Q: What surface of the target does this binder cover? The target is methylated-DNA--[protein]-cysteine S-methyltransferase, and the binder is a 66-residue minibinder.

Target sequence: MAKKHSQKSLQKENLTSFQKRCYALLLQIPKGKVTSYGELARALKTPGFRAVGRCVGANPFAPEIPCHRVVRSDGNLGGYSGGLSKKRALLKQEGIEIQSGKVSDFREHFHSFR

Starting binder: SEEEERLLKGLNLANELEYYTIMIKVDVALDDMVEQGVISEEEAREIRRRAAKAVAEFLKERQRRQ

Here is the predicted structure of the unmutated complex.
Amino acid sequence: MAKKHSQKSLQKENLTSFQKRCYALLLQIPKGKVTSYGELARALKTPGFRAVGRCVGANPFAPEIPCHRVVRSDGNLGGYSGGLSKKRALLKQEGIEIQSGKVSDFREHFHSFR
Amino acid sequence: SEEEERLLKGLNLANELEYYTIMIKVDVALDDMVEQGVISEEEAREIRRRAAKAVAEFLKERQRRQ
């Protein structure tokens, strides 16, 4: 009899080292702040924006690991695994206004990992 | 990760998620310490094992008190 693992359980057990580093950085982003895919790539010391985007999108622990706090470098929301309306709602609950698909006062809300 | 499944048996969803967020931070810190030469890989594995058990036991205990 083959043992059956839930898709979520398997995802939780099989995080790569790159995923763990990415998600640990996401956990540093405070409520009321956002970062960009570019800043995340810089902190991960990788030029691979596509790999970063895939990693953020594959987050099995949303919203506890706050991938909704990652936006494009121009402040555009981009995407979210739970849909853009949910991303907007989460950011608004955290005190971030969104206008025309972009974070208002982007610089004031920006988190750098330095 | 049959050991980890046993550790987490009985935790509600919220506490299981908290366990994983804690252990992600632990794993990154241990990887950094190994890379910096502060601890060996063997030491890191032992620390990780003990941390996982302690975190799971704490969350179970807290859950039972609620």

A: It covers a largely helical surface where the target's positively charged K12, K20 and R21 accompany the more hydrophobic L15, Y23, A24, L27, F61 and I65. The binder's second helix makes most of the contacts. All structures and effects here come from computed predictions, not measurements.

Q: Taking the starting binder as the parent sequence, would E4->D make binding worse or better?

A: Neither, by prediction. In the binder's first helix, E4 sits near the target's similarly charged E13, while the shorter D4 has no consistent contact. Easing that possible repulsion brings no evident gain, so the parent sequence stays.

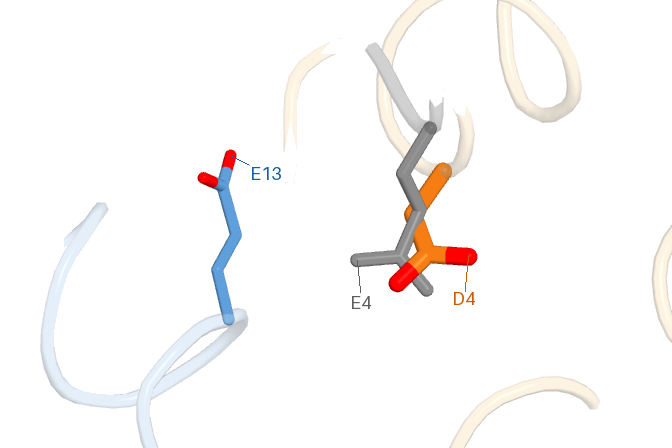
Binder mutation E4->D is shown near target E13, with the old side chain gray, the new one orange and the target's residues blue. Only one of the repeated predictions is pictured each time, with dashes for its possible hydrogen bonds; some don't hold up in repeat predictions, and the text doesn't count them.

Q: Is binding impaired by T21->I?

A: Not at all; predicted binding is enhanced. On the second helix, T21 touches only the target's I65, whereas I21 also reaches L27 and E64. A larger, nonpolar side chain probably suits this mostly hydrophobic patch. The mutation joins the parent sequence.

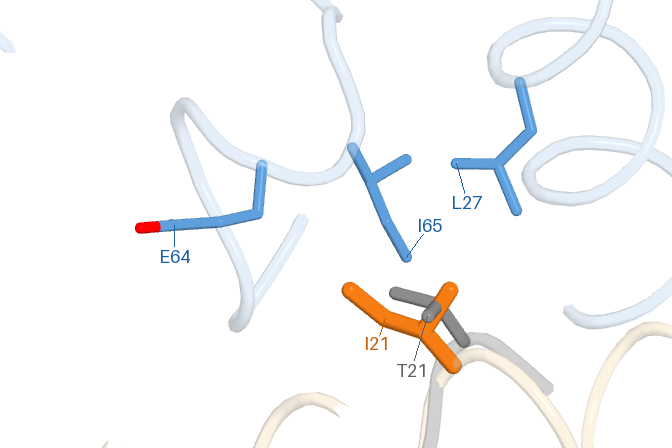
Binder mutation T21->I is shown with target L27, E64 and I65.

Q: Is the V28->L variant an improvement over the parent sequence?

A: No, it is predicted to be a large step backward. V28, on the second helix, rests against the target's K20 and R21, and with leucine the binder cannot be placed reliably. There may be too little room for a longer side chain.

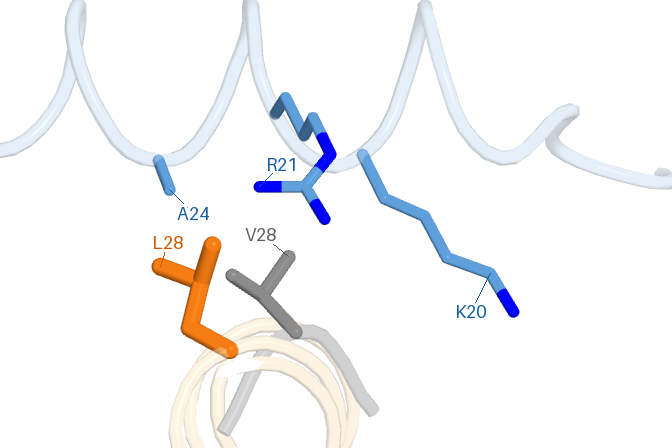
Binder mutation V28->L is shown with target K20, R21 and A24.

Q: Is combining E4->D, E16->H and I24->L favourable or unfavourable?

A: Unfavourable for predicted binding. Binder positions 4 and 16 lack stable contacts in both parent and variant. Midway along the second helix, I24 meets the target's L15, K20 and F61, while L24 meets K20, Y23 and A24. The binder shifts, and its I21 loses the target's I65. Leucine's different branching is a plausible cause, though this variant does not isolate it.

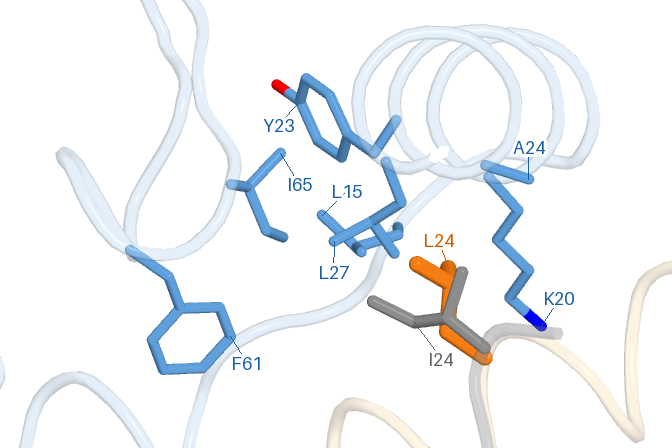
Binder mutation I24->L is shown with target residues including L15, K20, Y23, A24 and F61.

Q: Which binds more strongly, the parent sequence or a variant with I21->E, D32->R and R48->Q?

A: The parent sequence, by a wide predicted margin. The variant has no dependable binding position. I21->E puts an acid where isoleucine meets the target's L27, E64 and I65, and D32->R replaces a salt bridge partner of the target's R21 with a like charge. Either could hurt, while R48, in the binder's third helix, has no regular contact to lose.

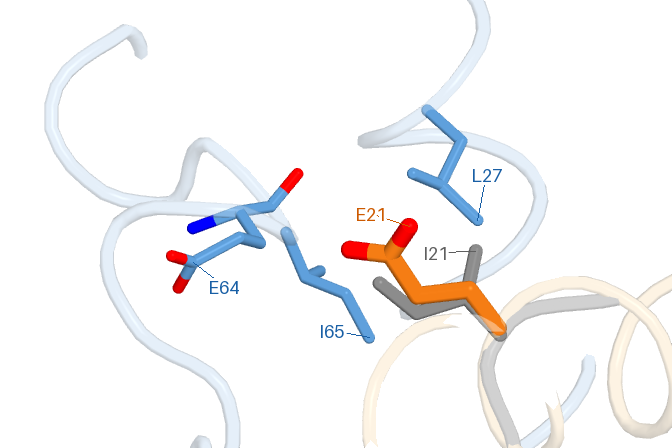
Binder mutation I21->E is shown with target L27, E64 and I65, with the variant laid onto the parent's pose.

Q: Does the variant with L17->Y, K25->W and D27->E enhance binding?

A: No, it sharply reduces predicted binding. In the parent's second helix, L17 touches the target's F61 and E64, K25 lies against its L27, and D27 forms a salt bridge with its K20. All three replacements are larger and might crowd the interface, but the variant's placement is uncertain and no single mutation can be blamed.

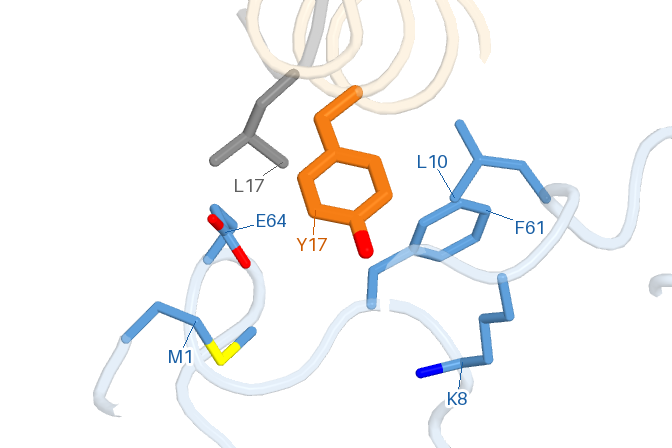
Binder mutation L17->Y is shown with target residues including F61 and E64.

Q: Would D31->M with V38->L make binding worse or better?

A: Better, by prediction, and both enter the parent sequence. On the second helix, D31 only grazes the target's S17 and R21, while M31 settles against S17, K20 and R21. Methionine may cover the hydrocarbon stems of those basic side chains. Binder position 38, in a loop, has no persistent contact either way, so M31 is the likelier contributor, though it is not tested alone.

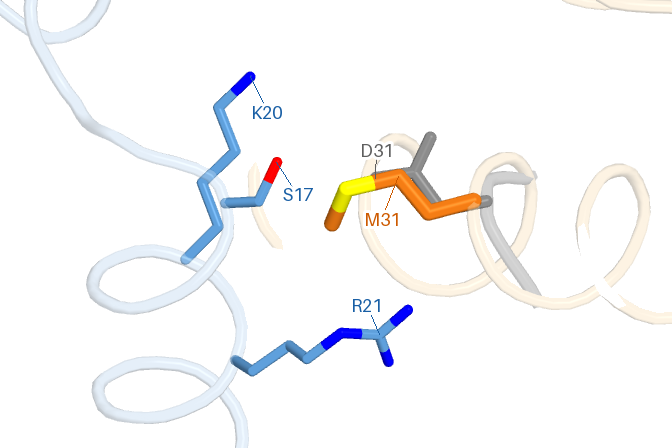
Binder mutation D31->M is shown with target S17, K20 and R21.

Q: Is binding impaired by V28->E with R48->Y?

A: Yes, predicted binding is severely impaired. V28 nestles among the target's K20, R21 and A24, but the variant sits differently, with E28 forming a salt bridge to the target's R114. Binder position 48 remains without a stable contact. Despite the positive charges nearby, the original site seems to prefer a compact nonpolar residue.

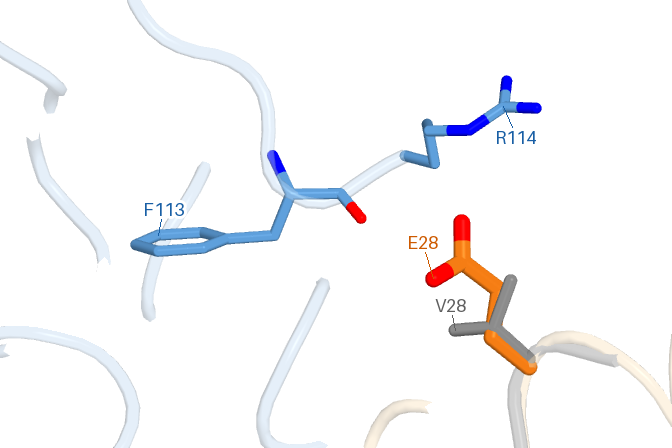
Binder mutation V28->E is shown with target F113 and R114, with the old binder laid onto the new pose.

Q: Is the variant with L17->H and I24->L an improvement?

A: No, it is a predicted step backward. H17 keeps leucine's contacts with the target's F61 and E64. L24, however, gives up the target's L15, A24 and F61, retaining K20 and adding Y23, and the binder's V28 loses the target's R21. The contacts point toward position 24 without clearing the histidine.

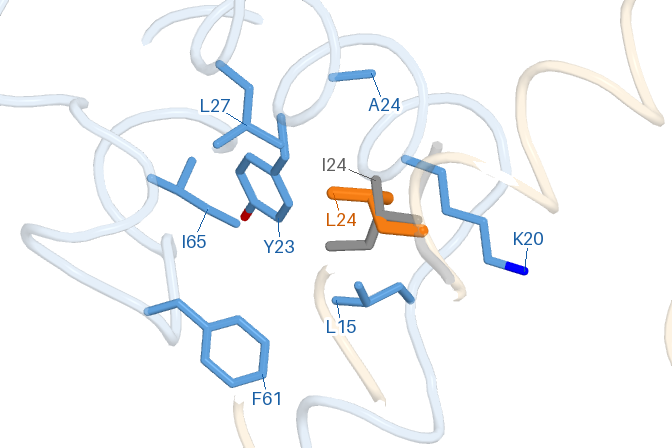
Binder mutation I24->L is shown with target residues including L15, K20, Y23, A24 and F61.

Q: Is D27->Y favourable or unfavourable for binding?

A: Strongly unfavourable in the prediction. The binder's D27 both leans on the target's K20 and pairs with its charge, and with tyrosine no convincing arrangement emerges. Losing the charge, adding a bulky ring, or both could be responsible.

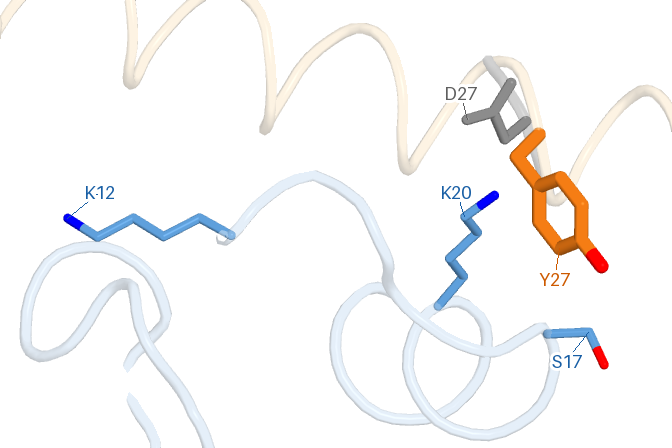
Binder mutation D27->Y is shown with target K12, S17 and K20.

Q: How does a variant with L8->I, L13->P and E42->A rank against the parent sequence?

A: The variant is predicted to bind more strongly, and all three mutations carry forward. They lie in the first, second and third helices respectively, and none holds a target contact before or after. The only gain elsewhere brings the binder's E5 near the target's like-charged E13, so the contacts do not explain the result.

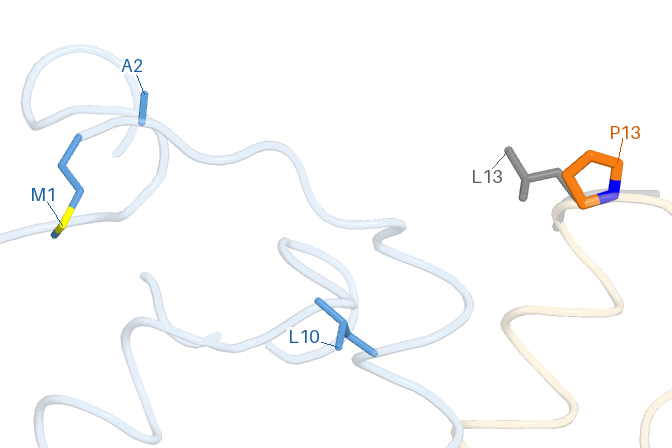
Binder mutation L13->P is shown with target M1, A2 and L10.

Q: Does L17->Y with E35->A enhance binding?

A: No, it greatly reduces predicted binding. Y17 keeps the contacts with the target's F61 and E64 and adds hydrogen bonds to the backbone of F61 and A62. Further along the second helix, A35 loses the salt bridge that E35 makes with the target's R21. That loss, or the cost of fitting tyrosine, may outweigh the new bonds.

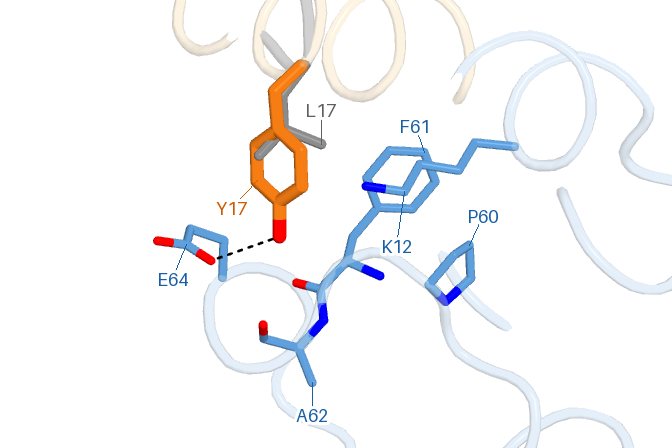
Binder mutation L17->Y is shown with target residues including F61, A62 and E64, with the old binder laid onto the new pose.

Q: Would D27->E alone make binding worse or better?

A: Much worse, by prediction. E27 still touches the target's K20 and keeps the salt bridge, but the binder's I24 loses the target's F61. The extra methylene may nudge the helix out of its close fit, suggesting that length matters here even when charge is preserved.

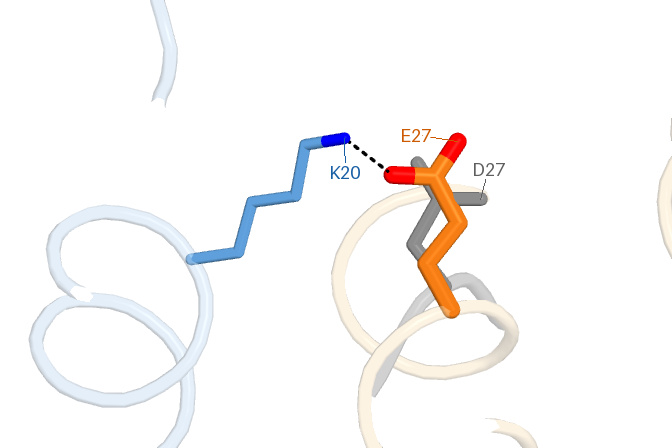
Binder mutation D27->E is shown with target K20.

Q: Is binding impaired by Y20->R with I24->S?

A: Yes, heavily in the prediction, which leaves the binder's position unresolved. On the second helix, Y20 lies against the target's K12 and F61, and I24 against its L15, K20, A24 and F61. Arginine brings positive charge toward a lysine, and serine removes hydrophobic bulk. Both plausibly undermine the packing.

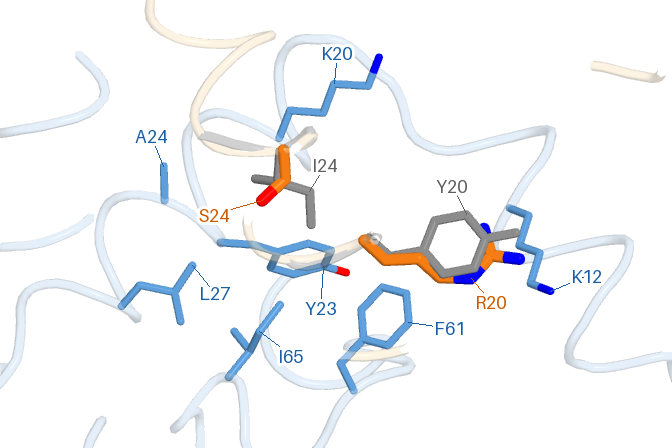
Binder mutations I24->S and Y20->R are shown with target residues including K12, K20 and F61, with the variant laid onto the parent's pose.

Q: Is the variant with I21->S, V28->I and M31->D an improvement?

A: No, it is a major predicted setback, with no reliable placement. In the parent, I21 covers the target's L27 and I65, V28 its K20, R21 and A24, and M31 its S17 and R21. Serine and aspartate remove nonpolar surface, while isoleucine may overfill valine's space. Their effects cannot be separated.

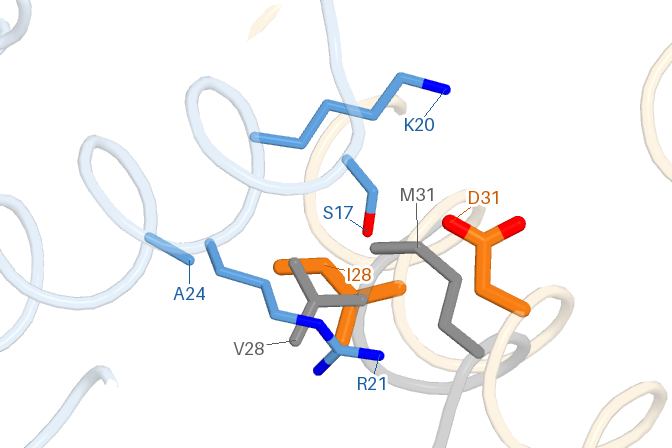
Binder mutations V28->I and M31->D are shown with target S17, K20, R21 and A24.

Q: Is L17->A with D27->K favourable or unfavourable?

A: Very unfavourable for predicted binding, and no trustworthy complex emerges. Alanine offers less surface where L17 meets the target's F61 and E64. Lysine puts a positive charge where D27 pairs with the target's K20, probably turning attraction into repulsion. Either mutation could contribute.

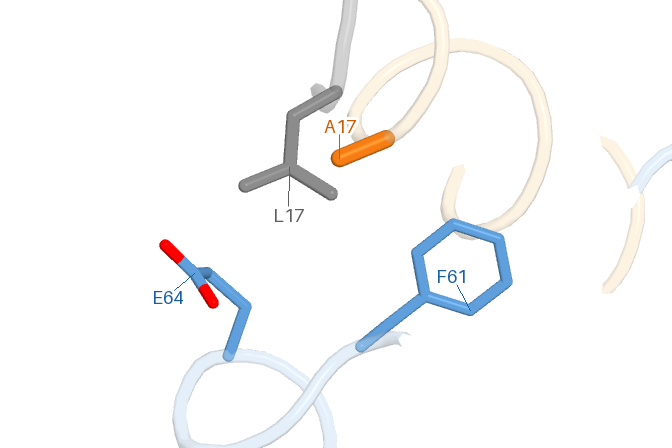
Binder mutation L17->A is shown with target F61 and E64.

Q: Which binds more strongly, the parent sequence or the variant with only I24->L?

A: The parent sequence is predicted to bind more strongly. I24 reaches the target's L15, K20, A24 and F61, whereas L24 reaches only K20 and Y23, and the binder's K25 loses the target's L27. Since the two side chains are isomers, shape is the likely explanation.

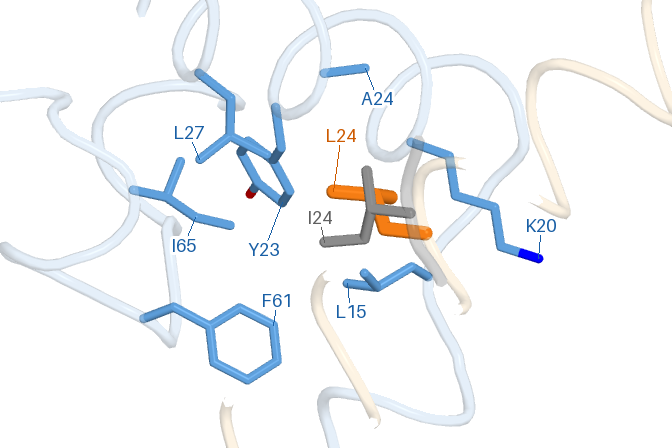
Binder mutation I24->L is shown with target residues including L15, K20, Y23, L27 and F61.

Q: Which design comes out best overall?

A: The one carrying L8->I, L13->P, T21->I, D31->M, V38->L and E42->A. Its predicted binding is far better than the starting binder's, and its interface is modelled with confidence.

Final binder: SEEEERLIKGLNPANELEYYIIMIKVDVALMDMVEQGLISEAEAREIRRRAAKAVAEFLKERQRRQ

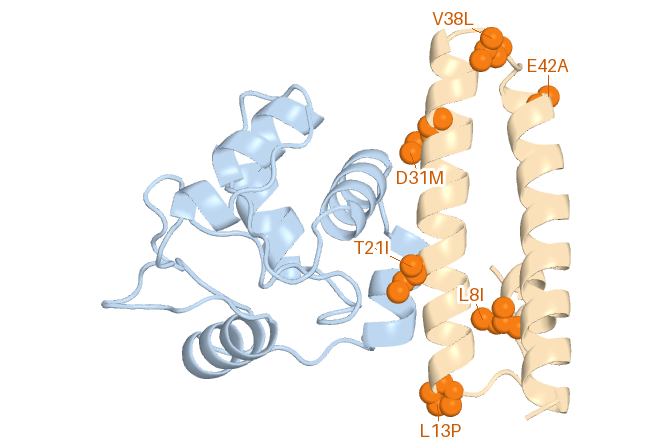
The whole final complex is shown with the target pale blue, the binder pale orange and side chains that differ from the start as orange spheres.

Q: What does this target want from a binder?

A: The predictions favour a helix with a closely fitted hydrophobic face. The binder's L17, Y20 and I24 gather around the target's F61, while I21 and K25 cover its L27. Isoleucine is preferred at binder positions 21 and 24, and compact valine at 28. Methionine at 31 probably helps by covering the target's S17 and R21. Acids complete the interface, with the binder's short D27 pairing with the target's K20, and D32 and E35 with its R21.

The predictions argue against leucine at binder positions 24 and 28, and against glutamate or tyrosine at 27. Less directly, the combined mutations caution against small polar or acidic residues in the hydrophobic face, tyrosine at 17, and removing or reversing the salt-bridging charges. On this surface, even a conservative substitution needs to preserve the fit.